Mutations in a nanobody against a Kingdonia uniflora cullin neddylation domain-containing protein

The target was a cullin neddylation domain-containing protein from Kingdonia uniflora, possibly a single domain of it.

Target sequence: MDFFEFNSKFTHTRTELKTPLLLTEEERWDKKTRIFEFINQNKTSEIDAMIIKVMKNHKVLAHQQLAKCVIELSKTFQPDEETIKKRIESLIEHRYMRRDELNDRKYWYVP

Starting nanobody, numbered sequentially along the chain: QVQLVESGGGLVQAGGSLRLSCAASESISSFYAMGWFRQAPGPEREFVATIIISGGLTYYRNSVKGRFTISRDNAKNTVYLQMNNMKPEDTAVYYCAAQRRPGLPRVEYYDYWGQGTQVTVSS

Co-folded model of the target and the binder:
């Protein structure tokens, strides 16, 4: 059934409930955005802790190796690459890690 | 030595509010996170709230979510816990704590602790 995407108001012709079955395009966008924010919102400290744990153990890693380790450690969720990258950049900015002077895709643990 | 000093504890009626303050002896920007834990009569110190200093992201124990708010003032090197709609089960000694390096919001990951401030919620 096509959704009533051009209207900002719900139009509901189904018998099933007071709850609308169709969402406007704006409501679909809001729901999708809110779900994405929920998935990533409560995991920042876990991702940061995993990155630092891996870096402490290895001392030096290339980006792909670090990201793979973090994903493998993430037993309850799957952080995407962009989220891992943003956390790495934050940890570098605050000097928990640093970039290699010759290869900016390689990171060093900072004790 | 890093020192954390809590203030603002006391006696409050159920449904009332208190605001706790935690002053740090150094710039709080040097910490990864700061937070509040509490210990009621009994053996366990439990997590209440934490804030990641660099971005302001906050975490709460479920039983205080919506009632308590953690915040920070970097210029004053101080973290606050606003406690609203307080209940007798919120009665505890409240401890300010800080993490130097990234870790989970659990007791074993916090490096520095205040001496605690008593909060008592009467019926």
């Amino acid at each position: 059934m096509d959704f009533f995407e051009f209207n900002s108001k719900f139009t509901h012709t189904r018998t099933e409930l007071k709850t609308p079955l169709l969402l406007t395009e704006e409501e679909r966008w809001d729901k999708k955005t809110r779900i994405f924010e929920f998935i990533n919102q409560n995991k920042t400290s876990e991702i940061d802790a995993m990155i630092i744990k891996v870096m402490k153990n290895h001392k030096v890693l290339a980006h792909q190796q670090l990201a793979k380790c973090v994903i493998e450690l993430s037993k309850t969720f799957q952080p995407d690459e962009e989220t891992i990258k943003k956390r790495i950049e934050s940890l570098i900015e605050h000097r928990y890690m640093r970039r290699d002077e010759l290869n900016d895709r390689k990171y060093w643990y900072v004790p | 030595q890093v020192q954390l000093v809590e203030s603002g504890g006391g006696l409050v009626q159920a449904g009332g509010s208190l605001r706790l303050s935690c002053a740090a002896s150094e710039s709080i920007s040097s910490f990864y996170a700061m937070g509040w834990f509490r210990q009621a009569p009994g053996p366990e110190r439990e997590f209440v709230a934490t804030i990641i200093i660099s971005g302001g992201l906050t975490y709460y124990r479920n039983s205080v979510k919506g009632r308590f708010t953690i915040s920070r003032d970097n210029a004053k090197n101080t973290v606050y816990l606003q406690m609203n709609n307080m209940k007798p089960e919120d009665t505890a000694v409240y401890y300010c704590a800080a993490q130097r390096r990234p870790g989970l919001p659990r007791v074993e990951y916090y490096d520095y602790w205040g001496q605690g401030t008593q909060v008592t919620v009467s019926s």

All structures and effects on binding were computed predictions, not measurements.

The first mutant carried Y59S in CDR2, where the tyrosine had packed against target N42 and S45 and hydrogen-bonded to T44 and S45. It scored above the starting design and became the parent sequence. The pose shifted, and the serine hydrogen-bonded to the backbone of target Q41. A smaller side chain may have let the loop settle differently.

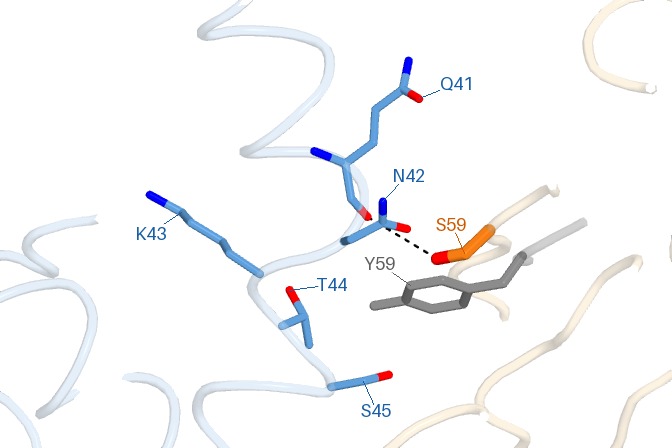
Y59S beside target Q41 to S45, with the old side chain gray, the new one orange and target residues blue. Dashes in these pictures mark polar contacts in a single prediction; the discussion ignores those that don't recur across predictions.

P102Y replaced a CDR3 proline that lay against target D48, I52, L91 and Y96. The mutant scored far below the parent and was dropped. It adopted a different pose, in which the tyrosine made only a backbone hydrogen bond to target Y96. The compact, rigid proline probably both fitted this site and shaped the loop.

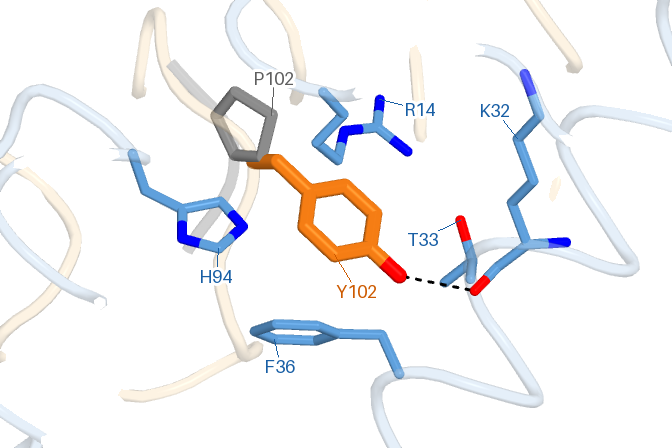
P102Y with target R14, K32, T33, F36 and H94.

In CDR2, S54H exchanged a serine that rested on target H94. The mutation was expected to enhance affinity and was kept. Histidine preserved the packing and added a hydrogen bond to H94, suggesting that a polar ring suited this neighbor.

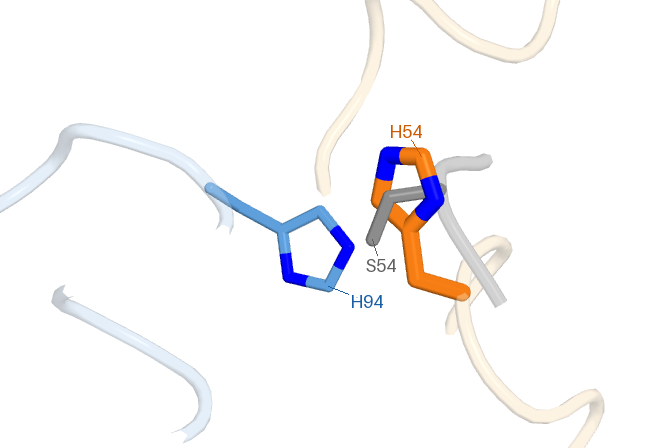
S54H beside target H94.

T58Y and S59L were combined in CDR2. The backbone of T58 had hydrogen-bonded to target Q41, while S59 now touched Q41 and hydrogen-bonded to N42. The pair scored below the parent and was discarded. In a shifted pose, Y58 had no lasting contact and L59 only packed against target N42, although binder I52 gained contact with target S45. The lost hydrogen bonds plausibly outweighed that gain.

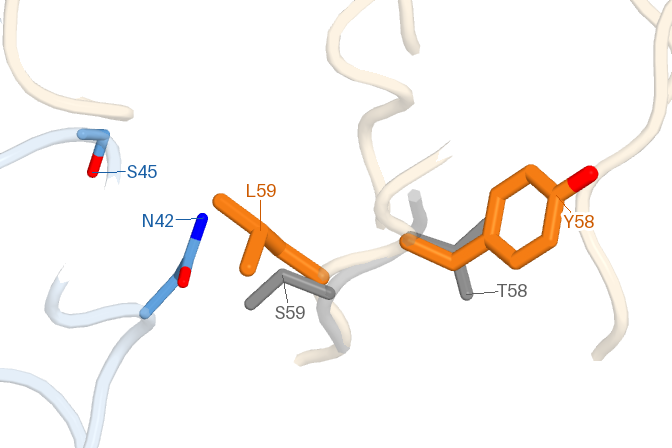
T58Y and S59L with target N42 and S45.

Y32H altered the CDR1 tyrosine that hydrogen-bonded to target D48 and packed against D48 and Y96. A large reduction in affinity was expected, and the parent was retained. The mutant could not be placed reliably on the target. The shorter histidine may have been unable to reach the aspartate while also covering the aromatic ring.

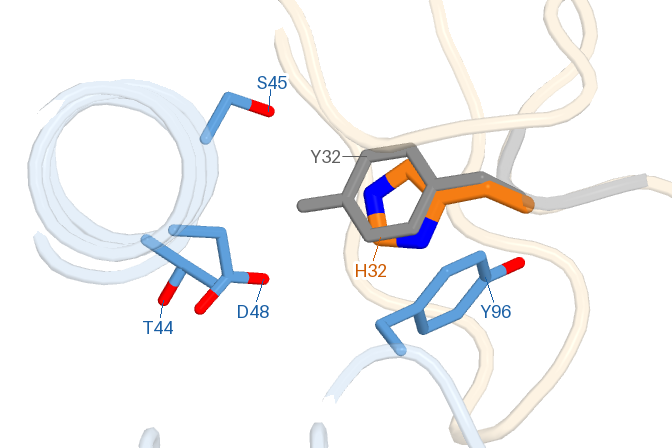
Y32H with target T44, S45, D48 and Y96.

S30D placed a negative charge at a CDR1 position with no consistent target contact. This mutant scored about level with the parent and was not adopted. The aspartate also stayed clear of the target, which probably explained the neutral result.

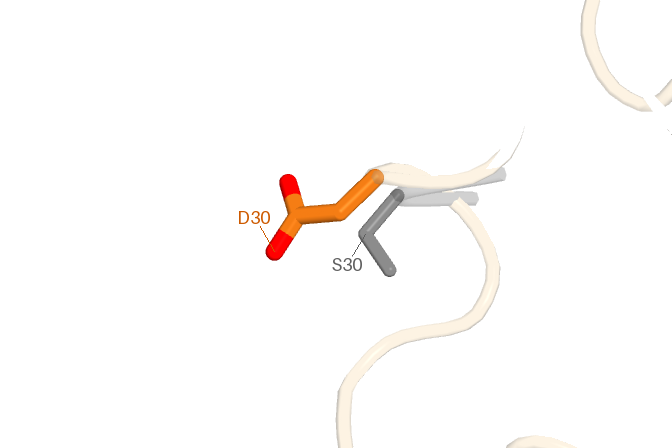
S30D, with no target residue close enough to be drawn.

The next mutant paired A33S, at a CDR1 position that did not engage the target, with L57Y, at a CDR2 leucine lying on target T44. It scored above the parent, and both mutations were carried forward. S33 made no steady contact, Y57 stayed on T44, and a shift in pose brought binder I52 against target S45. The broader ring may have improved packing, but neither mutation was tested alone.

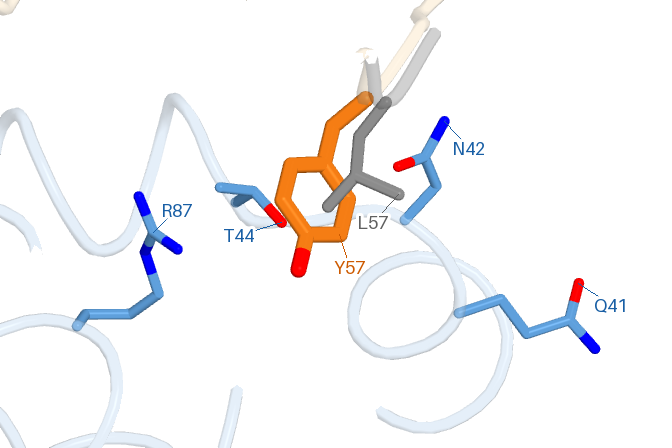
L57Y near target Q41, N42, T44 and R87.

I52L and Y57W changed two CDR2 residues that touched target T44, with I52 also reaching S45. Together they were expected to reduce affinity, so neither was kept. The pose moved, and both new residues still met T44, but L52 lost S45. Either leucine's different branching or tryptophan's bulk could have disturbed the fit.

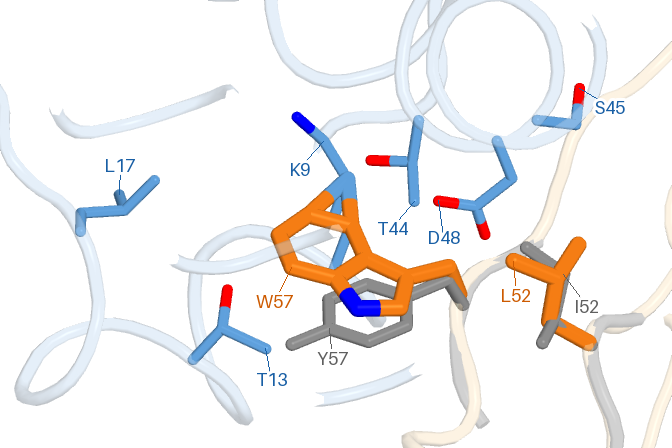
I52L and Y57W with target residues including T44, S45 and D48.

H54F was tested with R100I in CDR3. H54 had packed against and hydrogen-bonded to target H94, and the backbone of R100 had bonded to target Y96. The mutant scored far below the parent and was rejected. No dependable binding pose emerged. Phenylalanine could not supply histidine's hydrogen bond, and the β-branched isoleucine may have distorted CDR3, but their contributions could not be separated.

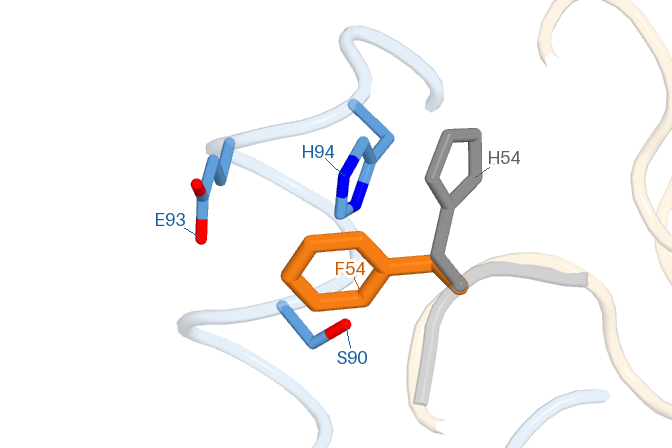
H54F near target S90, E93 and H94.

H54S and Y57L restored the starting residues at the positions facing target H94 and T44, respectively. The double reversion was expected to reduce affinity, and the parent stood. Both residues still touched their partners, but the hydrogen bond to H94 disappeared, consistent with the earlier benefit of histidine.

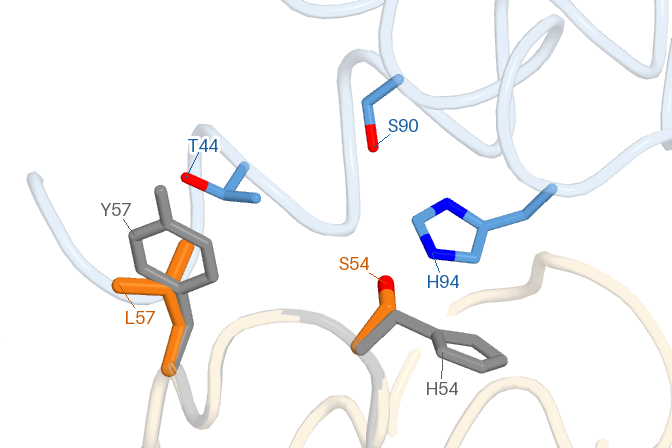
H54S and Y57L with target T44, S90 and H94.

P102L put an aliphatic side chain in place of the proline nestled among target D48, I52, L91 and Y96. It scored far below the parent and was set aside. The nanobody took up another pose, with the leucine against target F36 and its backbone bonded to Y96. Hydrophobicity alone apparently could not replace the shape of proline.

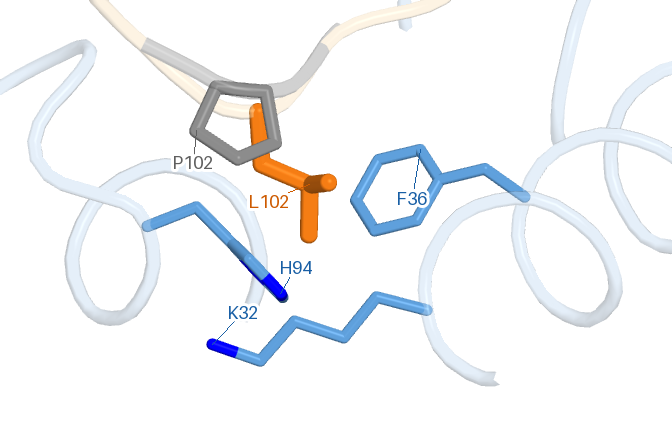
P102L with target K32, F36 and H94.

Y109N changed a binder CDR3 tyrosine that had no persistent contact with the target. The mutant scored below the parent and was not retained. The asparagine made no such contact either, so the interface did not explain the loss. The ring may have supported the loop from within.

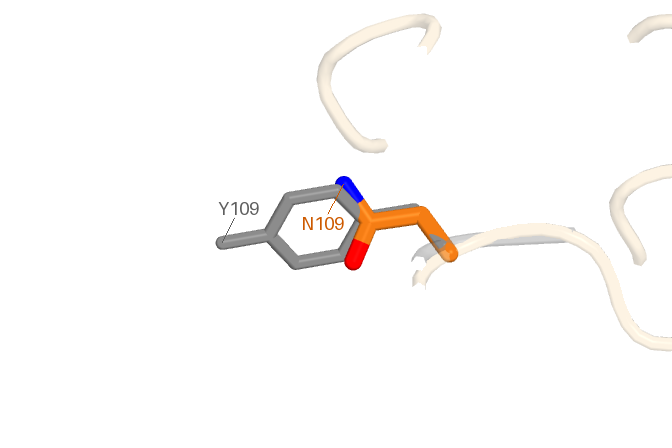
Binder Y109N, with no target residue close enough to be drawn.

L104F and P105E were introduced together in CDR3, where L104 packed against target E46 and A49 and P105 only grazed S45. The pair was expected to enhance affinity and entered the parent sequence. F104 kept the leucine's contacts and extended to target M50 and K53, while E105 remained marginal. Wider coverage of the helix by the phenyl ring was the likelier cause, although it was not isolated.

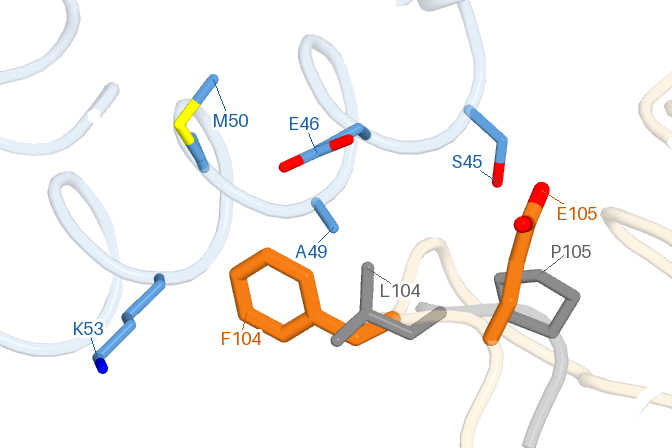
L104F and P105E beside target S45, E46, A49, M50 and K53.

Y32R and P102E introduced charges at two positions packed against target D48 and Y96. Y32 also hydrogen-bonded to D48, and P102 touched target I52. The mutant scored far below the parent, which was kept. In the resulting, different pose, R32 lay on target W29 instead of pairing with D48, and E102 made only a backbone hydrogen bond to Y96. Flexible, charged side chains seemed poor substitutes for the two rings.

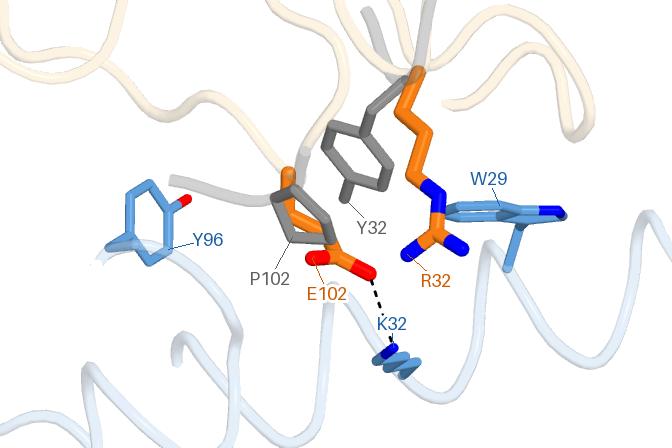
Y32R and P102E with target W29, K32 and Y96.

Y57M was combined with P102Y. Y57 by then lay against target Q41 and T44, and P102 against D48, I52 and Y96. Affinity was expected to fall sharply, and the mutant was dropped. Its position on the target was uncertain. P102Y alone had already caused a large predicted loss, so little could be inferred about methionine.

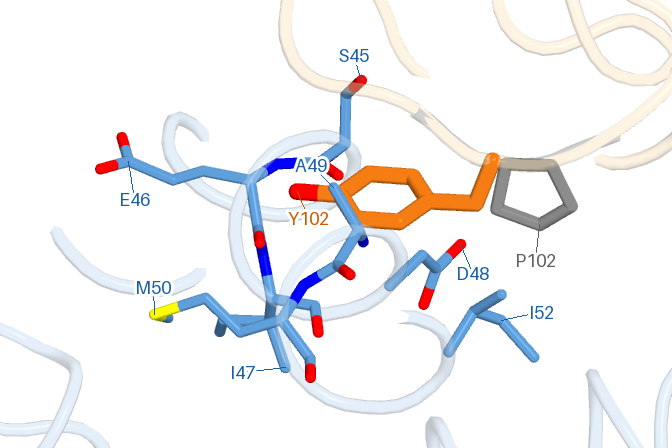
P102Y beside target S45 to M50 and I52.

Y57L and E105P reverted the tyrosine on target Q41 and T44 and the glutamate that brushed S45. This mutant scored below the parent and was not taken further. L57 touched only T44, P105 met target E46, and P102 regained target L91. However, binder R101 lost a hydrogen bond to target Y109, and F104 lost target K53. At least one of the reverted residues therefore appeared useful, perhaps by positioning other contacts.

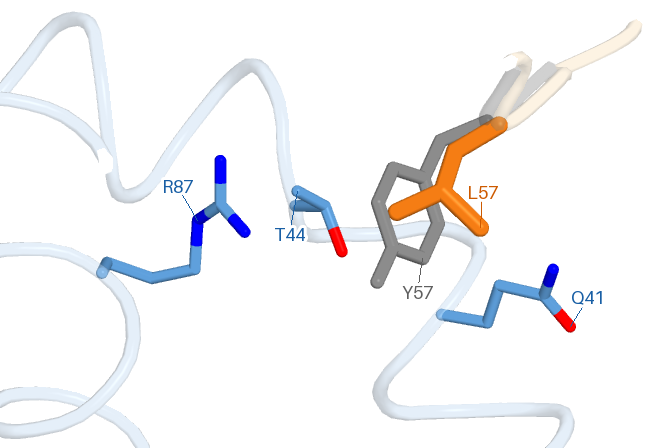
Y57L near target Q41, T44 and R87.

R100W replaced a CDR3 arginine that now made only slight contact with target Y96. The mutation was expected to reduce affinity greatly and was rejected. No trustworthy pose was obtained. The arginine's slight contact did not account for this, but tryptophan may have disrupted the loop carrying R101 and P102.

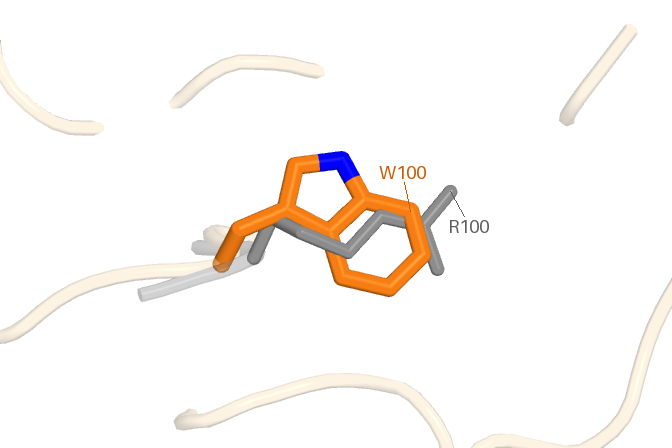
R100W, with no target residue close enough to be drawn.

The best design carried A33S, S54H, L57Y, Y59S, L104F and P105E. It scored far above the starting nanobody, and its interface was predicted with confidence.

Final sequence: QVQLVESGGGLVQAGGSLRLSCAASESISSFYSMGWFRQAPGPEREFVATIIIHGGYTSYRNSVKGRFTISRDNAKNTVYLQMNNMKPEDTAVYYCAAQRRPGFERVEYYDYWGQGTQVTVSS

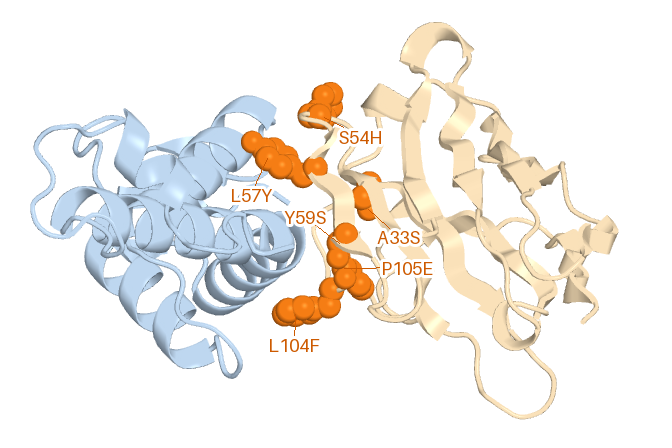
The final complex, with the target pale blue, the binder pale orange and side chains that differ from the start as orange spheres.

Overall, the predictions favored a binder centered on target D48 and Y96, with tyrosine at binder position 32 for hydrogen bonding and packing, and proline at 102 fitted against both residues and target I52. Binder R101, never varied, lay along target Y96 and P111 and hydrogen-bonded to target Y109 and the V110 backbone. In CDR2, a hydrogen-bonding ring at 54 suited target H94, although its bond was absent from the final model, and a small polar serine was preferred at 59. Less certainly, because they were tested only in pairs, the predictions favored isoleucine at 52 against target T44 and S45, tyrosine at 57 over Q41 and T44, and phenylalanine at 104 across E46, A49, M50 and K53. They argued against replacing binder Y32 or P102, placing tryptophan at 100, or exchanging binder Y109 for asparagine, even though those last two positions had little or no target contact.